The target is a stress-response A/B barrel domain-containing protein from Rhodococcus.

Target sequence: MLNHVVTFKWKQDISDEHIESFHEALSAVSEKIPEVVEYRYGRDLALKPGSGDYAISATFEDVPDFRTYLAHPDHVRLVQEFISVMAESYSSVQIEFASR

Starting nanobody, numbered sequentially along the chain: QVQLQESGGGLVQPGGSLRLSCAASGFTVGDSYMSWVRQAPGEGREWVSYINAGTDKTYYADSVKGRFTIARDNVKNTLYLLMDSLKSDDTAVYYCARVELDDDDWDILGVEYVWGQGTQVTVSS

Every structure and every effect on binding described here is a computer prediction, not a measurement.

## Trial 1: L109P

The starting nanobody is our first working design, and the mutation L109P puts a proline in its CDR3 loop. The design has no reliable placement on the target, so L109 has no contacts we can name. As a result of L109P, predicted affinity is neither gained nor lost. The placement remains uncertain, and leucine stays.

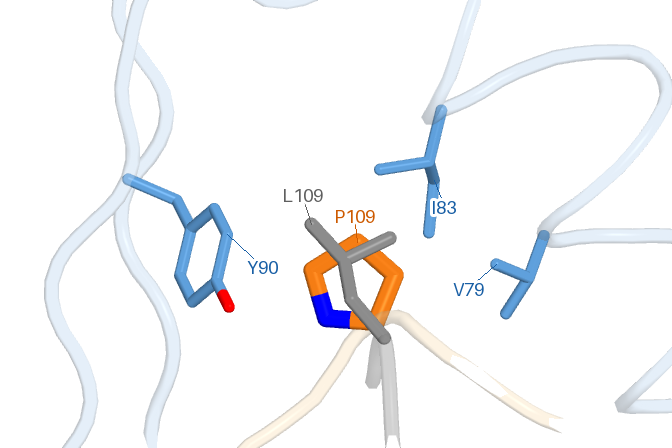
L109P beside target residues V79, I83 and Y90, with the old side chain in gray, the new one in orange and the target's residues in blue. Each close-up shows one of several predicted models, with close polar atoms joined by dashes; only those that persist from model to model count as bonds in the text.

## Trial 2: W106F and V111L

These mutations shrink an aromatic side chain and lengthen an aliphatic one, at two CDR3 positions whose partners are unknown. Note that the pair is expected to weaken the complex. No dependable binding mode emerges, and neither mutation can be blamed alone. Both are dropped.

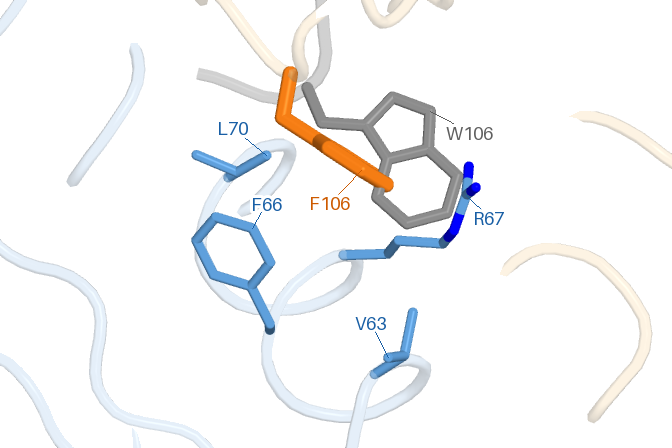
W106F with target residues V63, F66, R67 and L70.

## Trial 3: Y50S

The binder is altered by Y50S, which removes a CDR2 ring with no assignable contacts. Its predicted grip on the target loosens. Serine may offer too little packing surface, though the modelled complex is too uncertain to show this. Tyrosine stays.

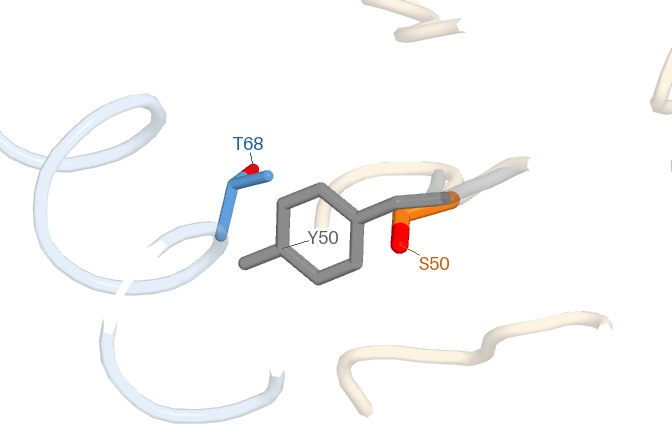
Y50S near target T68, with the old binder overlaid on the new pose.

## Trial 4: Y59G

Y59G strips the side chain from another CDR2 tyrosine whose partners are unresolved. The computed verdict is an impaired binder. There are no trustworthy contacts to explain it, but glycine both removes surface and frees the backbone, and either could be costly. The mutation is set aside.

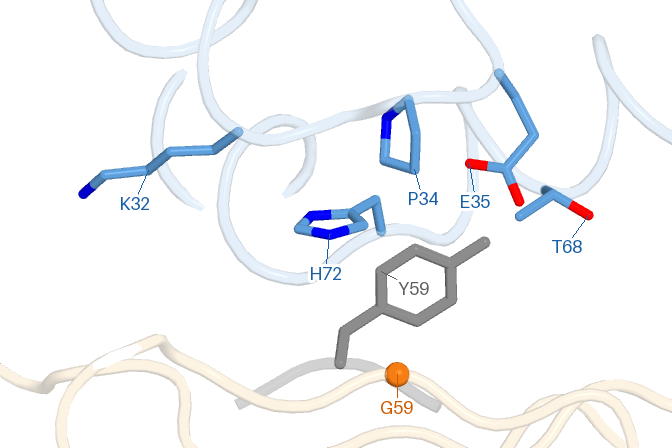
Y59G with target residues K32, P34, E35, T68 and H72.

## Trial 5: K57S

K57S trades a CDR2 lysine, also without defined contacts, for a small neutral residue. With this change, the nanobody is predicted to bind about as before. Its position is still unsettled, and the result suggests that lysine contributes little here. The working design is unchanged.

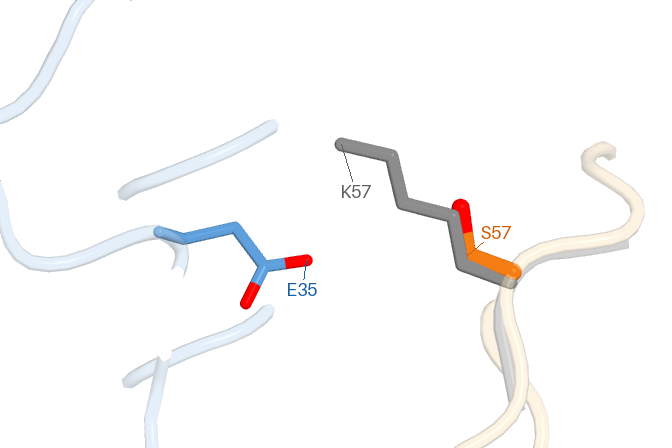
K57S beside target E35.

## Trial 6: D107Y

D107Y replaces a CDR3 aspartate with a large aromatic residue. What the aspartate touches is unclear. The variant shows essentially unchanged binding in the prediction. It finds no convincing seat on the target either, so aspartate stays.

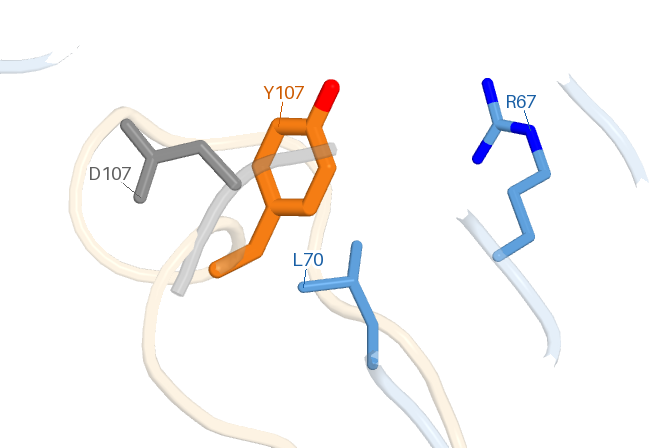
D107Y near target R67 and L70, with the old binder overlaid on the new pose.

## Trial 7: K57R

K57R keeps the positive charge at a position with no established partner, but changes the group that carries it. As a result, predicted affinity rises sharply. The complex is now well defined, with binder R57 forming salt bridges to target E35 and D65.

Since lysine and serine perform alike, charge alone seems insufficient. Arginine's broad guanidinium group offers hydrogen bonds in several directions, which probably lets it span both acids. This variant becomes the working design.

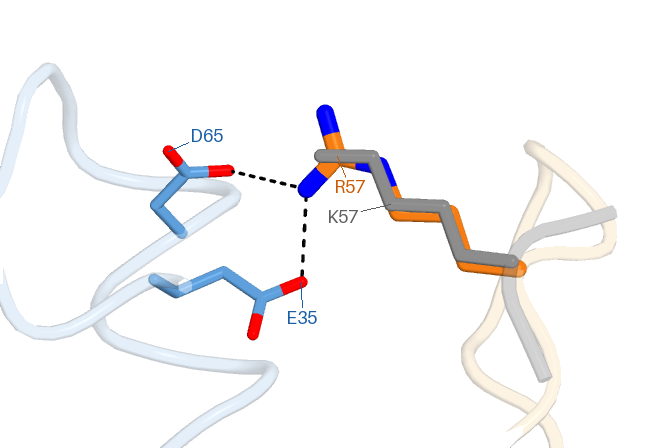
K57R with target residues E35 and D65.

## Trial 8: W106Y

Binder W106 rests against target V63, F66 and R67, and W106Y gives it a smaller, more polar ring. The mutation is expected to leave the complex about as strong as it was. Tyrosine makes no consistent contact with the target, so the tryptophan's packing may be dispensable in this setting. The working design keeps W106.

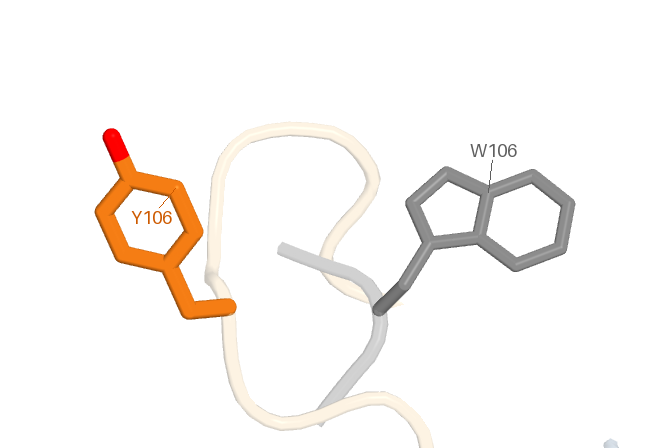
W106Y, with the old binder overlaid on the new pose and no target residue close enough to draw.

## Trial 9: L101I and D102I

In CDR3, L101 lies against target R67 and L70, while D102 has no regular partner on the target. The binder is altered by turning both into isoleucine, and its modelled grip loosens greatly.

I101 keeps both contacts and adds target A71, and I102 remains unengaged, so the contacts do not explain the loss. Two adjacent β-branched residues might strain the loop, or position 102 might need to be polar. Neither mutation is kept.

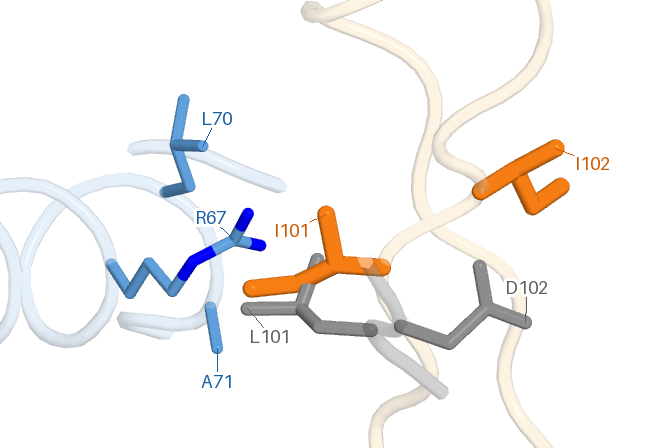
L101I and D102I with target residues R67, L70 and A71.

## Trial 10: V111I

V111I adds one carbon to a CDR3 side chain that touches target V76. The predicted verdict is an improved binder, and it becomes the working design.

I111 now meets target L70. Elsewhere, binder D103 gains a backbone hydrogen bond to target R67 and binder W106 reaches target Q94, while binder Y59 loses touch with target H72. The larger side chain plausibly fits this hydrophobic patch better and helps settle the loop.

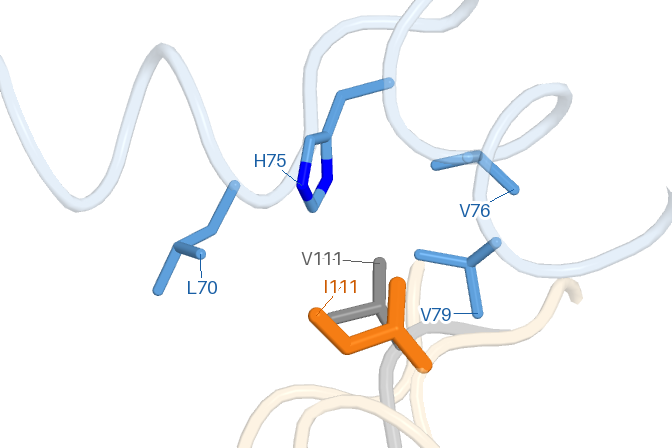
V111I among target residues L70, H75, V76 and V79.

## Trial 11: Y33R

In CDR1, Y33 lies across target R67, T68 and A71. Carrying Y33R, the nanobody is predicted to bind far less readily, and it can no longer be placed with confidence. A likely reason is that the mutation removes a flat packing surface while bringing a positive charge close to target R67. Tyrosine stays.

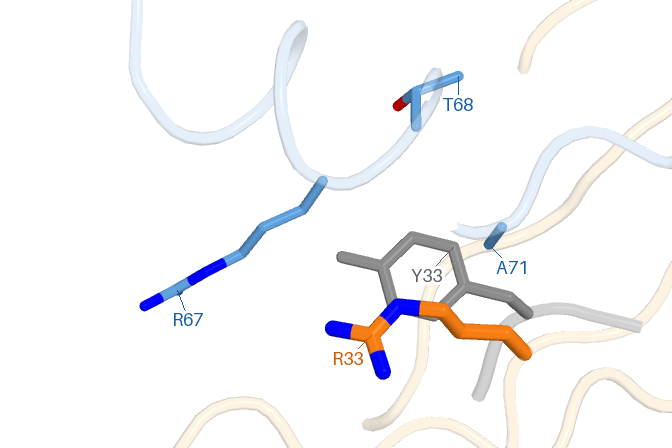
Y33R with target residues R67, T68 and A71.

## Trial 12: N52K

N52, in CDR2, sits against target T68 and hydrogen bonds to it. The N52K variant shows much poorer predicted binding, with no reliable arrangement of the two proteins. Lysine may be too long for this spot, and its charge would be costly to bury. The mutation is dropped.

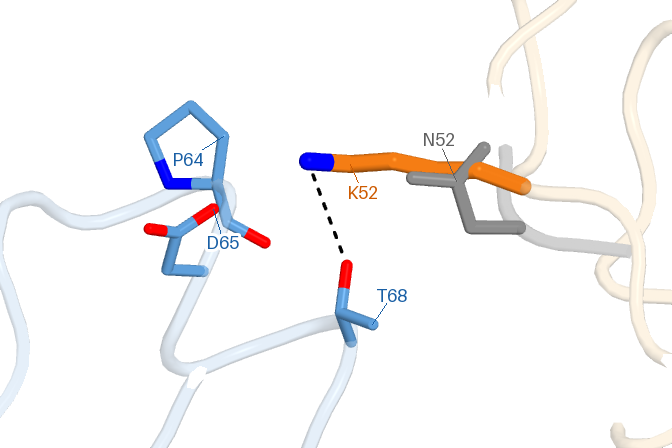
N52K with target residues P64, D65 and T68.

## Trial 13: N52A and D103E

N52A shortens the same neighbor of target T68. D103E lengthens a CDR3 acid that holds target R67 through packing, a salt bridge and a backbone hydrogen bond. As a result of the pair, the binder gains predicted affinity, and both mutations enter the working design.

A52 still touches T68, without the hydrogen bond. E103 keeps the packing and salt bridge but gives up the backbone bond. Binder D62 gains a salt bridge to target K32, and binder Y50 loses a hydrogen bond to the backbone of target H72. A smaller residue at 52 or a longer reach at 103 could ease the fit, but their effects cannot be separated.

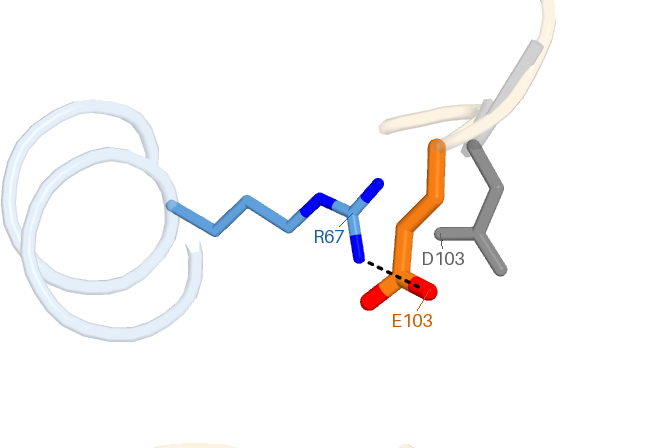
D103E beside target R67.

## Trial 14: S35N

S35N enlarges a CDR1 serine that only grazes target P73. This is expected to weaken the complex. Asparagine makes the same glancing contact, but binder framework residue W47 loses its packing against target H72 and D74, along with its hydrogen bond to D74. The extra bulk probably disturbs the way W47 sits, and serine is retained.

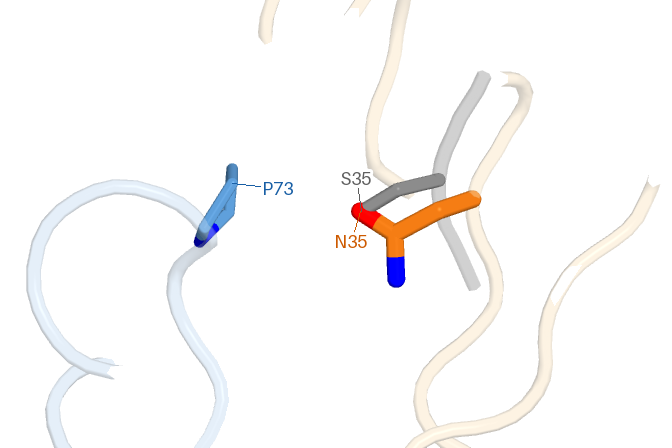
S35N beside target P73.

## Trial 15: A52Q

The binder is altered by A52Q, placing a long polar side chain where alanine meets target T68. Its predicted grip becomes much looser.

Q52 still touches T68 and adds hydrogen bonds to it and to the backbone of target P64. However, binder W47 no longer presses against target D74, and the salt bridge from binder D62 to target K32 disappears. As with lysine, length seems to be the problem, perhaps shifting the binder off its other contacts. Alanine stays.

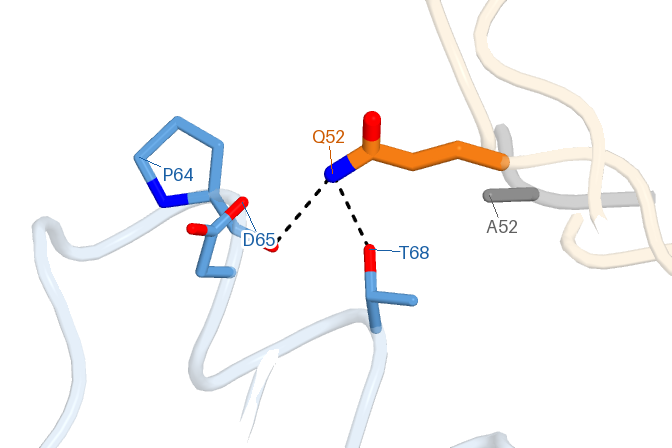
A52Q with target residues P64, D65 and T68.

## Trial 16: V99L and I111P

In CDR3, V99 contacts target A71 and V76, and I111 now contacts both L70 and V76. For the variant combining V99L and I111P, the computed verdict is a severely impaired binder.

L99 retains only A71, and P111 only V76. Binder E103 also lets go of target R67, and binder W106 of target Q94. Proline may reshape the loop, or leucine may fit poorly at its base. Both mutations are discarded.

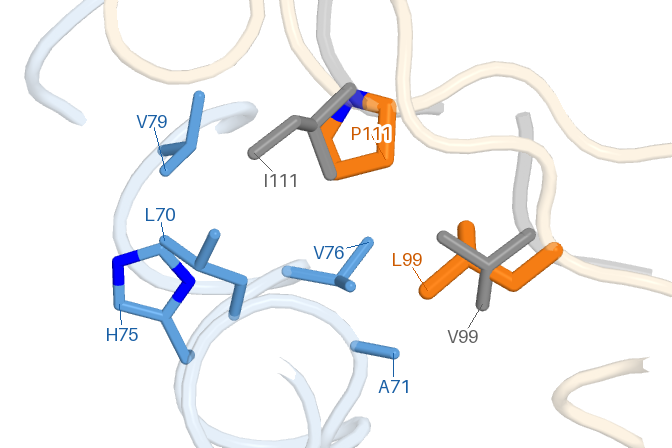
I111P and V99L with target residues L70, A71, H75, V76 and V79.

## Trial 17: S35E

S35E puts an acid in place of the binder serine that brushes target P73. With it, the nanobody is predicted to bind far less readily and loses its well-defined placement. Taken with S35N, this suggests a cramped site where a longer, charged side chain is even harder to accommodate. Serine stays.

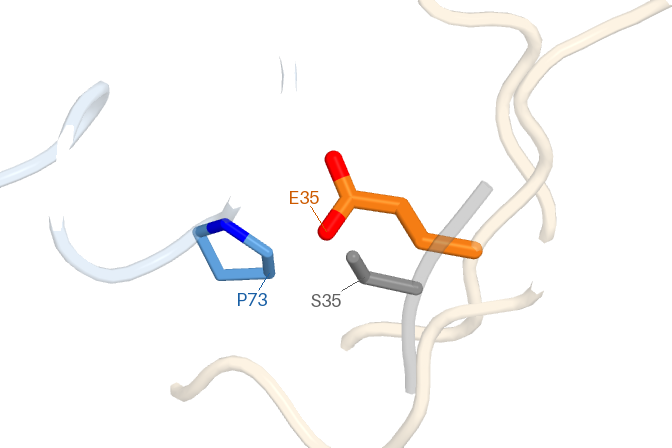
S35E beside target P73.

## What this target wants from a binder

The best design overall comes from trial 13 and carries N52A, K57R, D103E and V111I. Its interface is modelled with confidence, and it is predicted to bind far better than the starting nanobody.

Final sequence: QVQLQESGGGLVQPGGSLRLSCAASGFTVGDSYMSWVRQAPGEGREWVSYIAAGTDRTYYADSVKGRFTIARDNVKNTLYLLMDSLKSDDTAVYYCARVELDEDDWDILGIEYVWGQGTQVTVSS

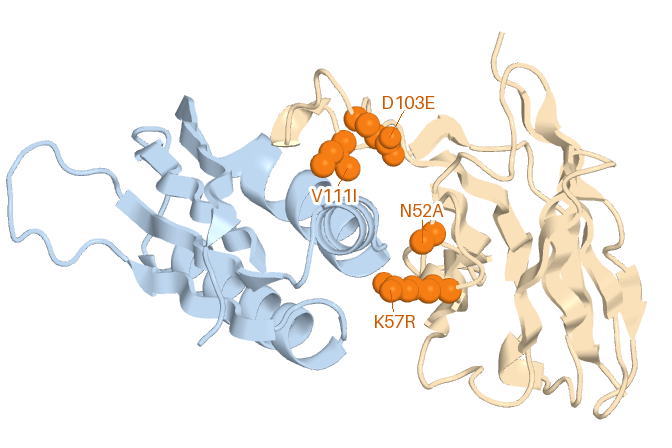
The final complex, with the target in pale blue, the binder in pale orange and the side chains that differ from the start as orange spheres.

The predictions most clearly favor arginine at binder position 57, facing target E35 and D65. Neither lysine nor serine matches it. Two binder acids complete the charge pairing, E103 with target R67 and D62 with target K32, although the advantage of E103 is seen only together with A52.

They also favor aromatic side chains along the target's stretch from R67 to D74, which binder Y33, W47, Y50 and Y59 cover. CDR3 supplies hydrophobic packing: V99, L101, I111 and Y113 gather around target L70, A71 and V76, with isoleucine preferred over valine at 111. Binder residues 107 to 109 meet target Y90, and position 106 tolerates tyrosine in place of tryptophan.

Small residues fare best at binder positions 35 and 52, where the final design has serine and alanine. The predictions argue against long side chains at either, even ones that add hydrogen bonds. They also disfavor removing the rings at 33, 50 and 59, and the CDR3 pairs W106F with V111L, L101I with D102I, and V99L with I111P.